# A nanobody against the helix and strand of an acylphosphatase

The surface this nanobody covers on its target, an acylphosphatase from Alphaproteobacteria, consists of one face of a helix, a short stretch of strand, and the loop residues adjoining each. Every binding outcome described here, like every structure, comes from computation and has not been measured.

Target sequence: MTHTLHLVIHGRVQGVGYRAWCADEAVSRGLSGFVRNRREGTVEAVISGPSEAVAAMLEACRSGPAHAHVERIEEALAEAPPAGTGFRVAATV

Starting nanobody: QVQLVESGGGLVQAGGSLRLSCAASGFAVSSRSQAWYRQAPGKEREWVAAIMRYGGLEKYADSVKGRFTISRDNAKNTVYLQMNSLKPEDTAVYYCYVTGRGQYWGQGTQVTVSA

Co-folded model of the target and the binder:
């Protein structure tokens, strides 16, 4: 079953390699979507794929790469799955 | 510039084997996770397998587990997909893929499995 989550990741999560780590992790799990920095200091992601892979990806995001410190993650069901396949690093907004 | 070139596709009977190659340039294959996707006519591109940059951990879609093996040769800067016990439903164009600032796809290689 396909599950799509919208995540807003708070903490020391920019400038620590979070986006690159997230994209590699998502590709290794067959997930589609994107990750980007937001100017208010958060990392935003949409992750879509099999429900077990999405759940595992969310748990990995709680830790992130070695230099990240994740304080909390806001999660919501996404209104629509991302268009297309693959997982990309998107422009900062 | 990142470039990915697939080869090794062809026509094979069910139960047969093929090895696909993805030759990379513009990055070291050890530095990024890479994946194989496939697209059958009228269907969306489907994730098949991936190999992680750290430790070379391999992941597979359930539909290919036990039949396909992804591997990496750092000296040749190439990622492989060994496909055994092929079935007609494996018929597709196979693409290798790496992500970065944008998405990078190869041009694809056709695999056709006849009954």
């Amino acid at each position: 079953m396909t599950h799509t989550l919208h995540l807003v990741i708070h903490g020391r999560v920019q400038g620590v390699g979070y986006r690159a780590w997230c994209a590699d992790e998502a590709v290794s799990r067959g997930l589609s979507g994107f990750v980007r920095n937001r100017r208010e200091g958060t990392v935003e992601a949409v992750i879509s794929g099999p429900s077990e892979a999405v759940a595992a990806m969310l748990e990995a995001c709680r830790s992130g790469p070695a230099h990240a410190h994740v304080e909390r993650i806001e999660e919501a069901l996404a209104e629509a799955p991302p268009a297309g396949t693959g997982f990309r690093v998107a422009a900062t907004v | 510039q990142v470039q990915l070139v697939e080869s090794g596709g062809g026509l094979v009977q069910a139960g047969g084997s093929l090895r696909l190659s993805c030759a990379a340039s513009g990055f070291a294959v050890s530095s990024r996770s890479q994946a194989w996707y496939r697209q059958a006519p009228g269907k969306e591109r489907e994730w098949v397998a991936a190999i992680m940059r750290y430790g070379g951990l391999e992941k597979y879609a359930d539909s290919v587990k036990g039949r396909f093996t992804i591997s990496r040769d750092n000296a040749k800067n190439t990622v492989y997909l060994q496909m055994n016990s092929l079935k007609p439903e494996d018929t597709a164009v196979y693409y290798c893929y790496v992500t970065g600032r944008g998405q990078y796809w190869g041009q694809g290689t056709q695999v056709t499995v006849s009954a």

Residues are numbered sequentially along each chain, not by an antibody scheme. At the start, the binder's CDR1 and CDR2 loops face the target helix around Asp24 and Ser28, while CDR3 spans from target Val27 on the helix to Phe87 and Arg88 on the strand. Each round mutates the baseline, meaning the best design so far.

## The helix face and the neighboring strand

Round 1 introduces R32H and A50R, and the calculation strongly disfavors the pair. In the baseline, binder Arg32 has no lasting contact with the target, while Ala50 rests against target Ser28. The variant cannot be placed reliably, so there are no new contacts to read. Arginine may be too large for the space alanine occupies, though its effect is not tested alone.

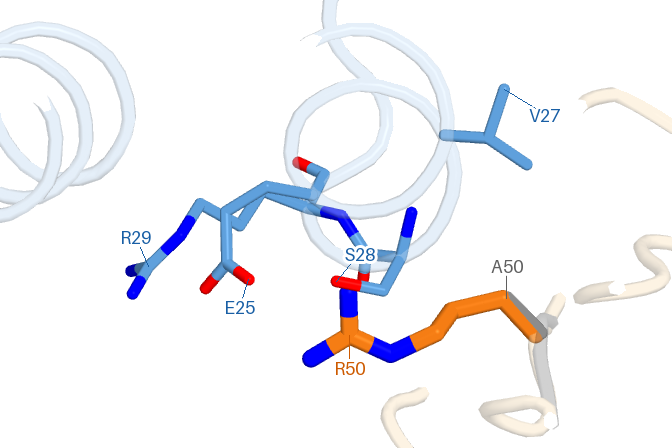
A50R laid onto the baseline pose near target Val27, Ser28 and Arg29, with the old side chain gray, the new one orange and target residues blue. Here and below, any dashes link polar atoms that lie close in one sampled model; the text follows the consensus of the predictions, so the two can differ.

Round 2, with T99L and Q103N, is strongly disfavored. Binder Thr99 touches target Ala23 and Val27 and hydrogen-bonds to the Phe87 backbone, while binder Gln103 lies against target Gly86 and Arg88. No dependable complex emerges for the variant. Leucine lacks threonine's hydroxyl, so losing the bond to the strand is one plausible cost.

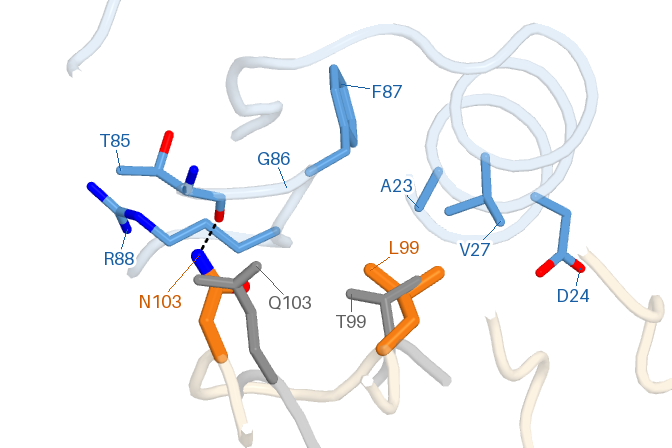
T99L and Q103N beside target Ala23, Val27 and Thr85 through Arg88.

Round 3 pairs S33D with R101Y, which the calculation disfavors by a wide margin. Binder Ser33 sits against target Asp24, and binder Arg101 only grazes target Val89. The variant's position is uncertain, but an aspartate at 33 would probably put two negative charges side by side.

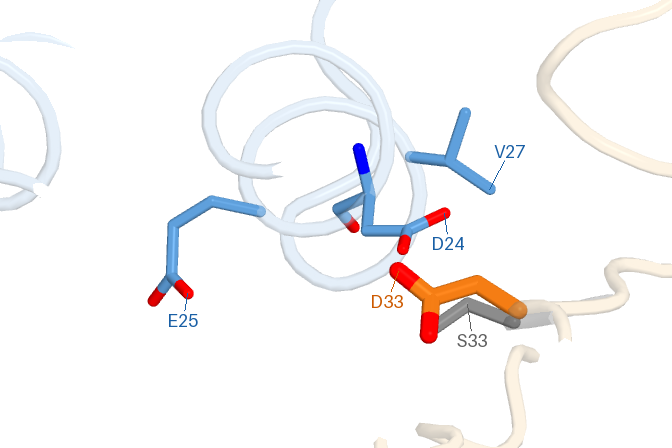
S33D laid onto the baseline pose, with target Asp24, Glu25 and Val27.

Round 4 makes S33T alone, and it is strongly favored. Where serine simply touches target Asp24, threonine hydrogen-bonds to it and also reaches target Val27. The added methyl group likely supplies nonpolar contact with the valine, while the branched side chain holds the hydroxyl toward the carboxylate. This design becomes the baseline.

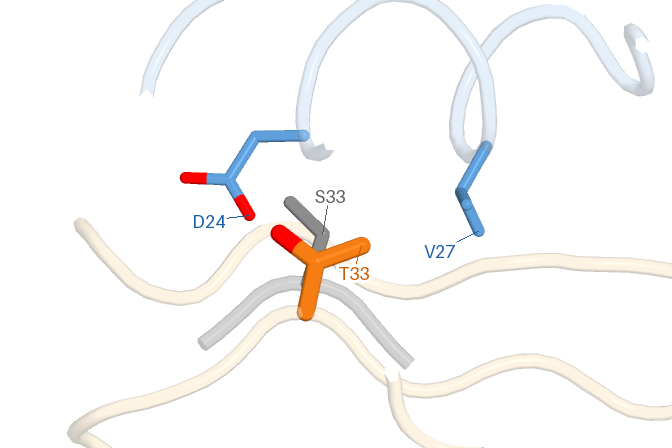
S33T with target Asp24 and Val27.

Round 5 brings M52Q into CDR2, and the calculation disfavors it. Methionine lies against target Asp24 and Ser28. Glutamine keeps the Ser28 contact and hydrogen-bonds to both Glu25 and Ser28, but leaves Asp24. Surface hydrogen bonds compete with water, so in this background they may not repay the lost packing.

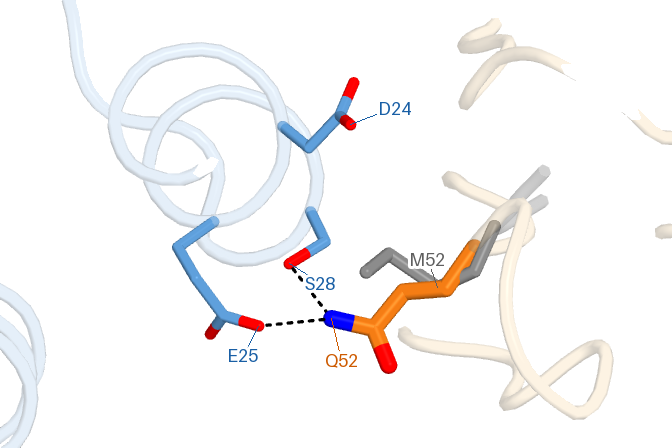
M52Q with target Asp24, Glu25 and Ser28.

## CDR3 between helix and strand

Round 6 combines T99L, G100S and Q103N, and the result is disfavored. Binder Leu99 touches target Val27, Phe87 and Arg88, but lacks threonine's hydrogen bond to the Phe87 backbone. Binder Ser100 loses glycine's faint contact with target Val89, and binder Asn103 leaves target Arg88 to merely brush Gly86 and Phe87. New contacts appear elsewhere, including a salt bridge from binder Lys59 to target Glu25, but they apparently cannot make up for these losses.

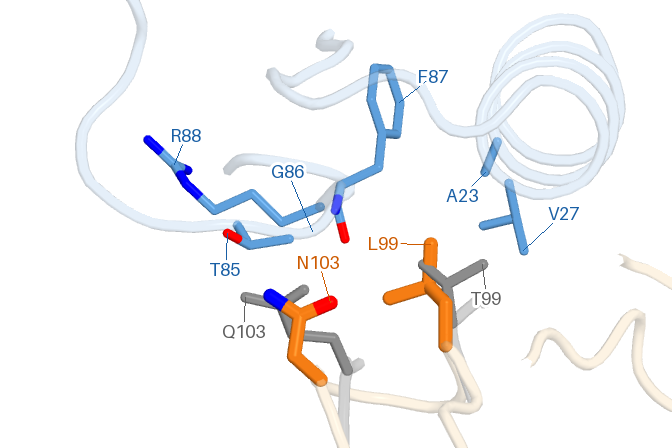
T99L and Q103N with target Val27, Gly86, Phe87 and Arg88.

Round 7 tries T33N, T99Y and G100L, a set the calculation heavily disfavors. It replaces both binder threonines that hydrogen-bond to target Asp24 and the Phe87 backbone, along with the glycine near target Val89. The model finds no trustworthy arrangement. All three replacements are larger, so crowding and lost hydrogen bonds are both reasonable suspects.

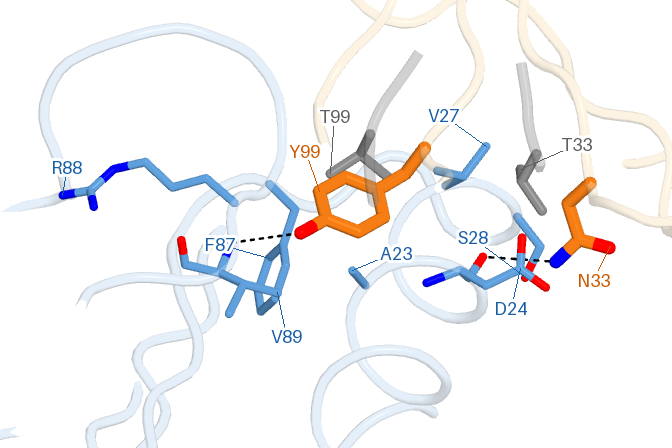
T99Y and T33N among target Asp24, Val27, Phe87 and Val89.

## The helix end and the strand backbone

Round 8 makes K59N in CDR2, and the calculation is essentially indifferent. Lysine leans on target Ser28, whereas asparagine hydrogen-bonds to that residue's backbone. The exchange seems to be an even trade, and the baseline keeps Lys59.

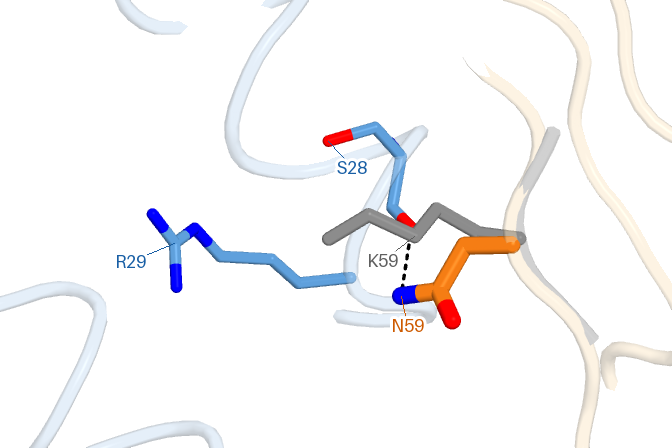
K59N with target Ser28 and Arg29.

Round 9 joins K59T to R101E, and the pair is favored. Binder Thr59 both touches target Ser28 and bonds to its backbone, combining what lysine and asparagine each do separately. Binder Glu101 skims target Val89, where arginine has no persistent contact, and binder Ala50 gains contact with target Val27. Threonine's double role is an attractive explanation, but the charge reversal at 101 could also contribute. Both mutations join S33T in the baseline.

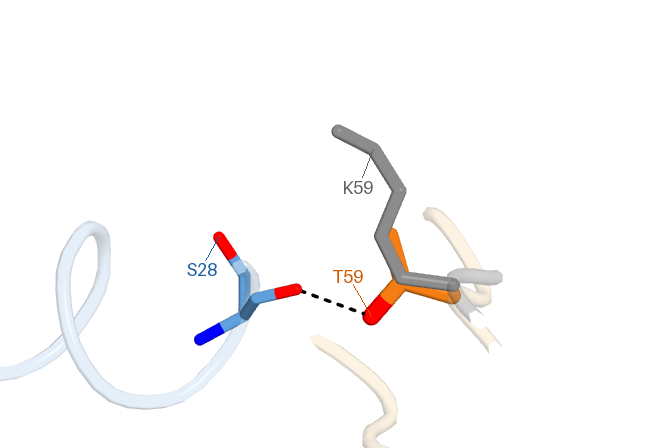
K59T beside target Ser28.

Round 10 applies M52Q, G102D and Q103N, and the calculation favors the combination. Binder Gln52 again gives up target Asp24 for hydrogen bonds to Glu25 and Ser28. Binder Asp102, replacing a glycine with no regular contact, lightly touches the oppositely charged target Arg88. Binder Asn103 trades glutamine's contact with target Arg88 for hydrogen bonds to the Thr85 and Phe87 backbones and packing against Gly86. Elsewhere, binder Tyr37 meets target Thr85, and binder Arg53 stops packing against target Asp24 but keeps a salt bridge to it.

All three mutations are carried forward. M52Q is disfavored alone, and Q103N appears in two disfavored sets with T99L, so their value may depend on their neighbors, or one mutation may be covering another's cost.

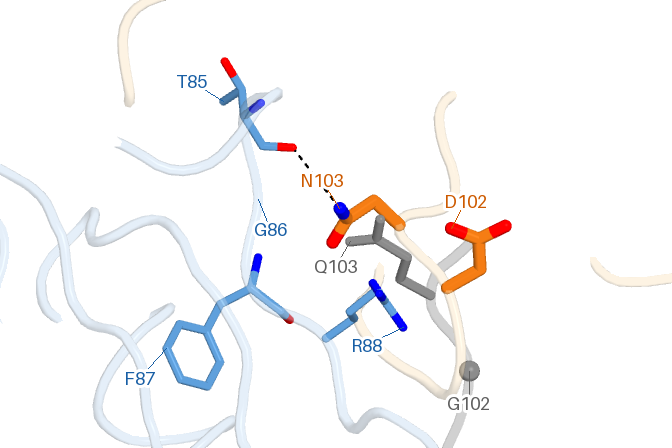
Q103N and G102D along target Thr85, Gly86, Phe87 and Arg88.

## Around target Val27 and Ser28

Round 11 tests A50Y, which is strongly disfavored. Binder Ala50 sits directly against target Val27, and with tyrosine there the model cannot settle on a complex. Because this mutation stands alone, it is good evidence that the position has little room for a bulky side chain.

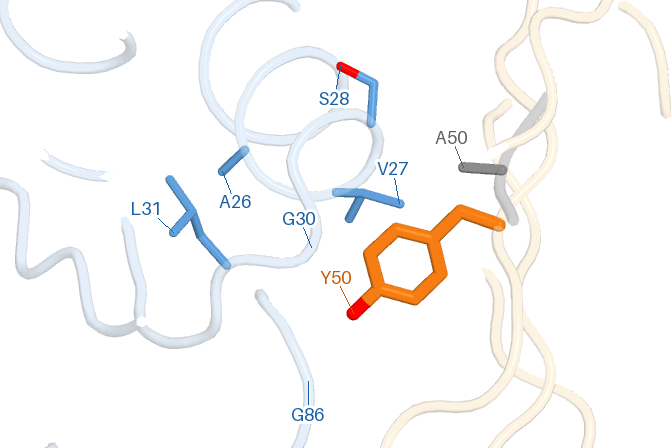
A50Y near target Val27, Ser28, Gly30 and Leu31.

Round 12 introduces T33K, A50H and D102T, and the calculation disfavors them sharply. The binder gives up the threonine bonded to target Asp24, the alanine against Val27 and the aspartate near Arg88, and no reliable placement results. Lysine might look suited to an acidic partner, but it may be too long here. Histidine at 50 also fits the suspected crowding by arginine and tyrosine.

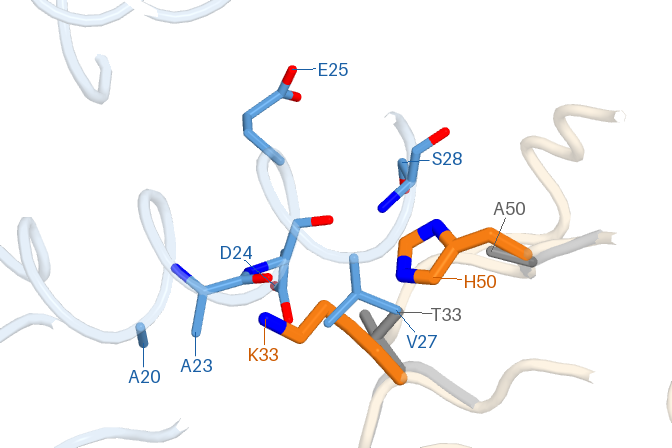
T33K and A50H laid onto the baseline pose, with target Asp24, Glu25, Val27 and Ser28.

Round 13 makes Q52I, E58L and T99L, a strongly disfavored combination. Binder Ile52 touches target Asp24 and Ser28 but cannot form glutamine's hydrogen bonds, and position 58 has no stable target contact in either form. Binder Leu99 meets target Ala23 while losing Val27 and the bond to Phe87. Among other losses, the baseline's backbone-to-backbone hydrogen bond between binder Gly100 and target Val89 disappears. Nonpolar side chains seem a poor substitute for this polar network.

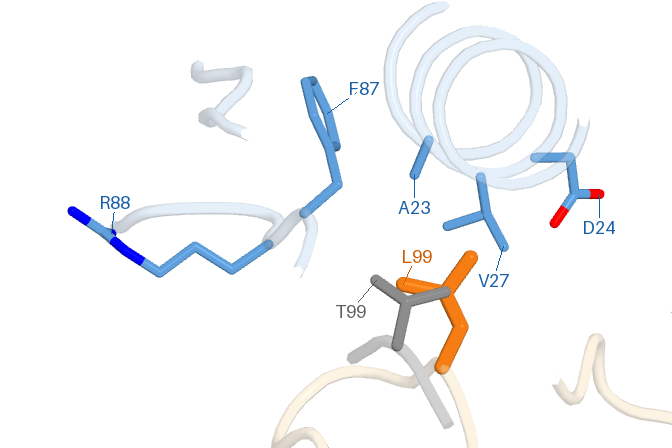
T99L with target Ala23, Val27, Phe87 and Arg88.

## The CDR2 rim

Round 14 tries G55N, which is neither clearly favored nor disfavored. Neither residue engages the target consistently, which probably explains the tolerance. Binder Gln52 and Arg53 pick up packing against target Asp24, while Gln52 loses its packing against target Ser28. The baseline retains glycine.

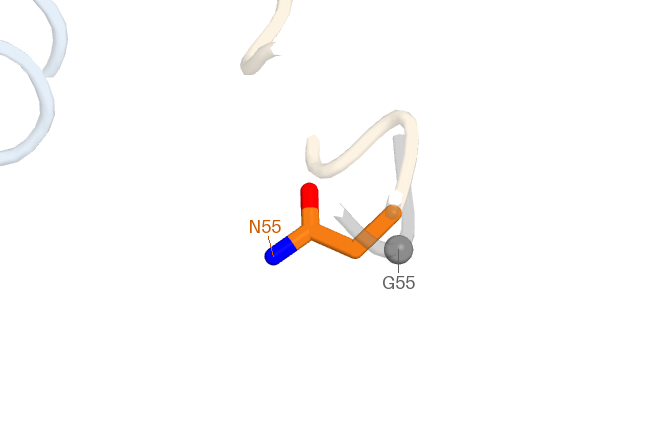
G55N, with no target residue close enough to be drawn.

## Around target Gly86 and Phe87

Round 15 makes Y97F in CDR3, and the calculation disfavors it. The ring still lies against target Val27 and Gly86, but without the hydroxyl there is no hydrogen bond to the Phe87 backbone. Binder Tyr37 also loses contact with target Thr85. Since the two side chains differ only by that hydroxyl, its hydrogen bond likely matters.

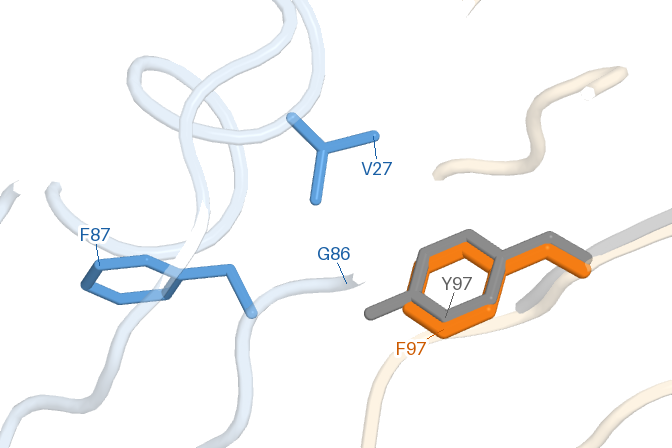
Y97F with target Val27, Gly86 and Phe87.

Round 16 pairs Y97R with G100K and is heavily disfavored. Binder Arg97 keeps only a glancing contact with target Gly86, and binder Lys100 loses glycine's backbone bond to target Val89. The hydrogen bonds from binder Thr99 to target Phe87 and from binder Asn103 to target Thr85 also vanish. Together, the two long, charged side chains appear to pull CDR3 out of register with the strand.

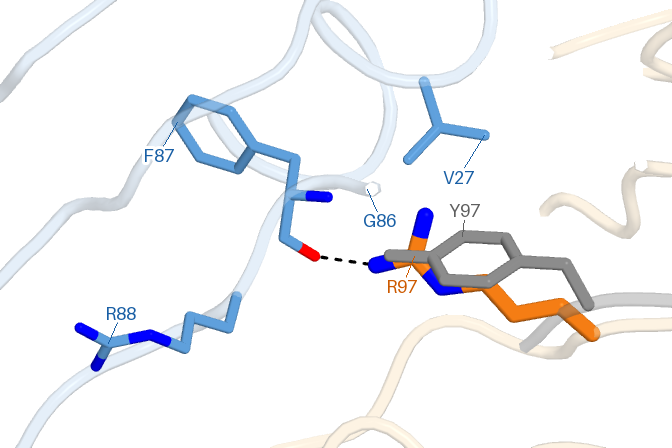
Y97R with target Val27, Gly86, Phe87 and Arg88.

## The whole interface

The best design is the baseline from round 10, carrying S33T, M52Q, K59T, R101E, G102D and Q103N. The calculation strongly favors it over the start and predicts its interface with confidence.

Final sequence: QVQLVESGGGLVQAGGSLRLSCAASGFAVSSRTQAWYRQAPGKEREWVAAIQRYGGLETYADSVKGRFTISRDNAKNTVYLQMNSLKPEDTAVYYCYVTGEDNYWGQGTQVTVSA

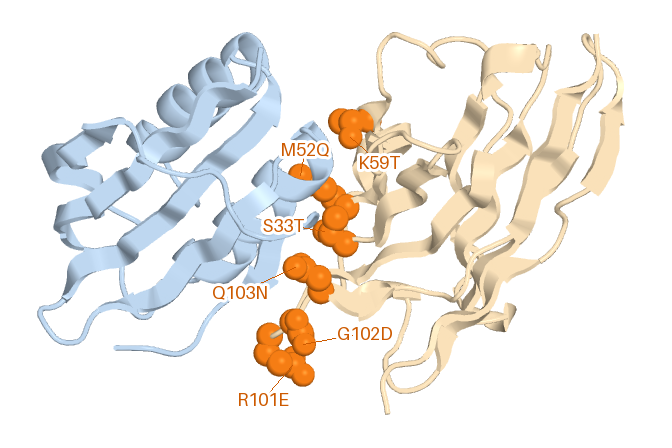
The final complex, with the target pale blue, the binder pale orange and side chains that differ from the start as orange spheres.

Along the helix, the predictions favor compact side chains that both pack and hydrogen-bond. The clearest case is binder Thr33 against target Asp24 and Val27. Binder Thr59 plays a similar role at target Ser28, though its benefit is not isolated. Binder Arg53 supplies a salt bridge to target Asp24, position 50 is best left as a small alanine, and the evidence for Gln52 is mixed.

Along the strand, the predictions favor hydrogen bonds to the target's backbone. Binder Tyr97, Thr99 and Asn103 all bond to target Phe87, and binder Gly100 pairs with target Val89. Aromatic framework residues complete the surface, with binder Trp47 at the end of the helix and binder Tyr37 and Trp105 against target Thr85.

The calculations argue against bulk at binder position 50 and against removing the hydroxyl at 97. With less certainty, because those mutations come in combinations, they also argue against charged or longer residues at 33 and against replacing Thr99 or Gly100 with anything larger.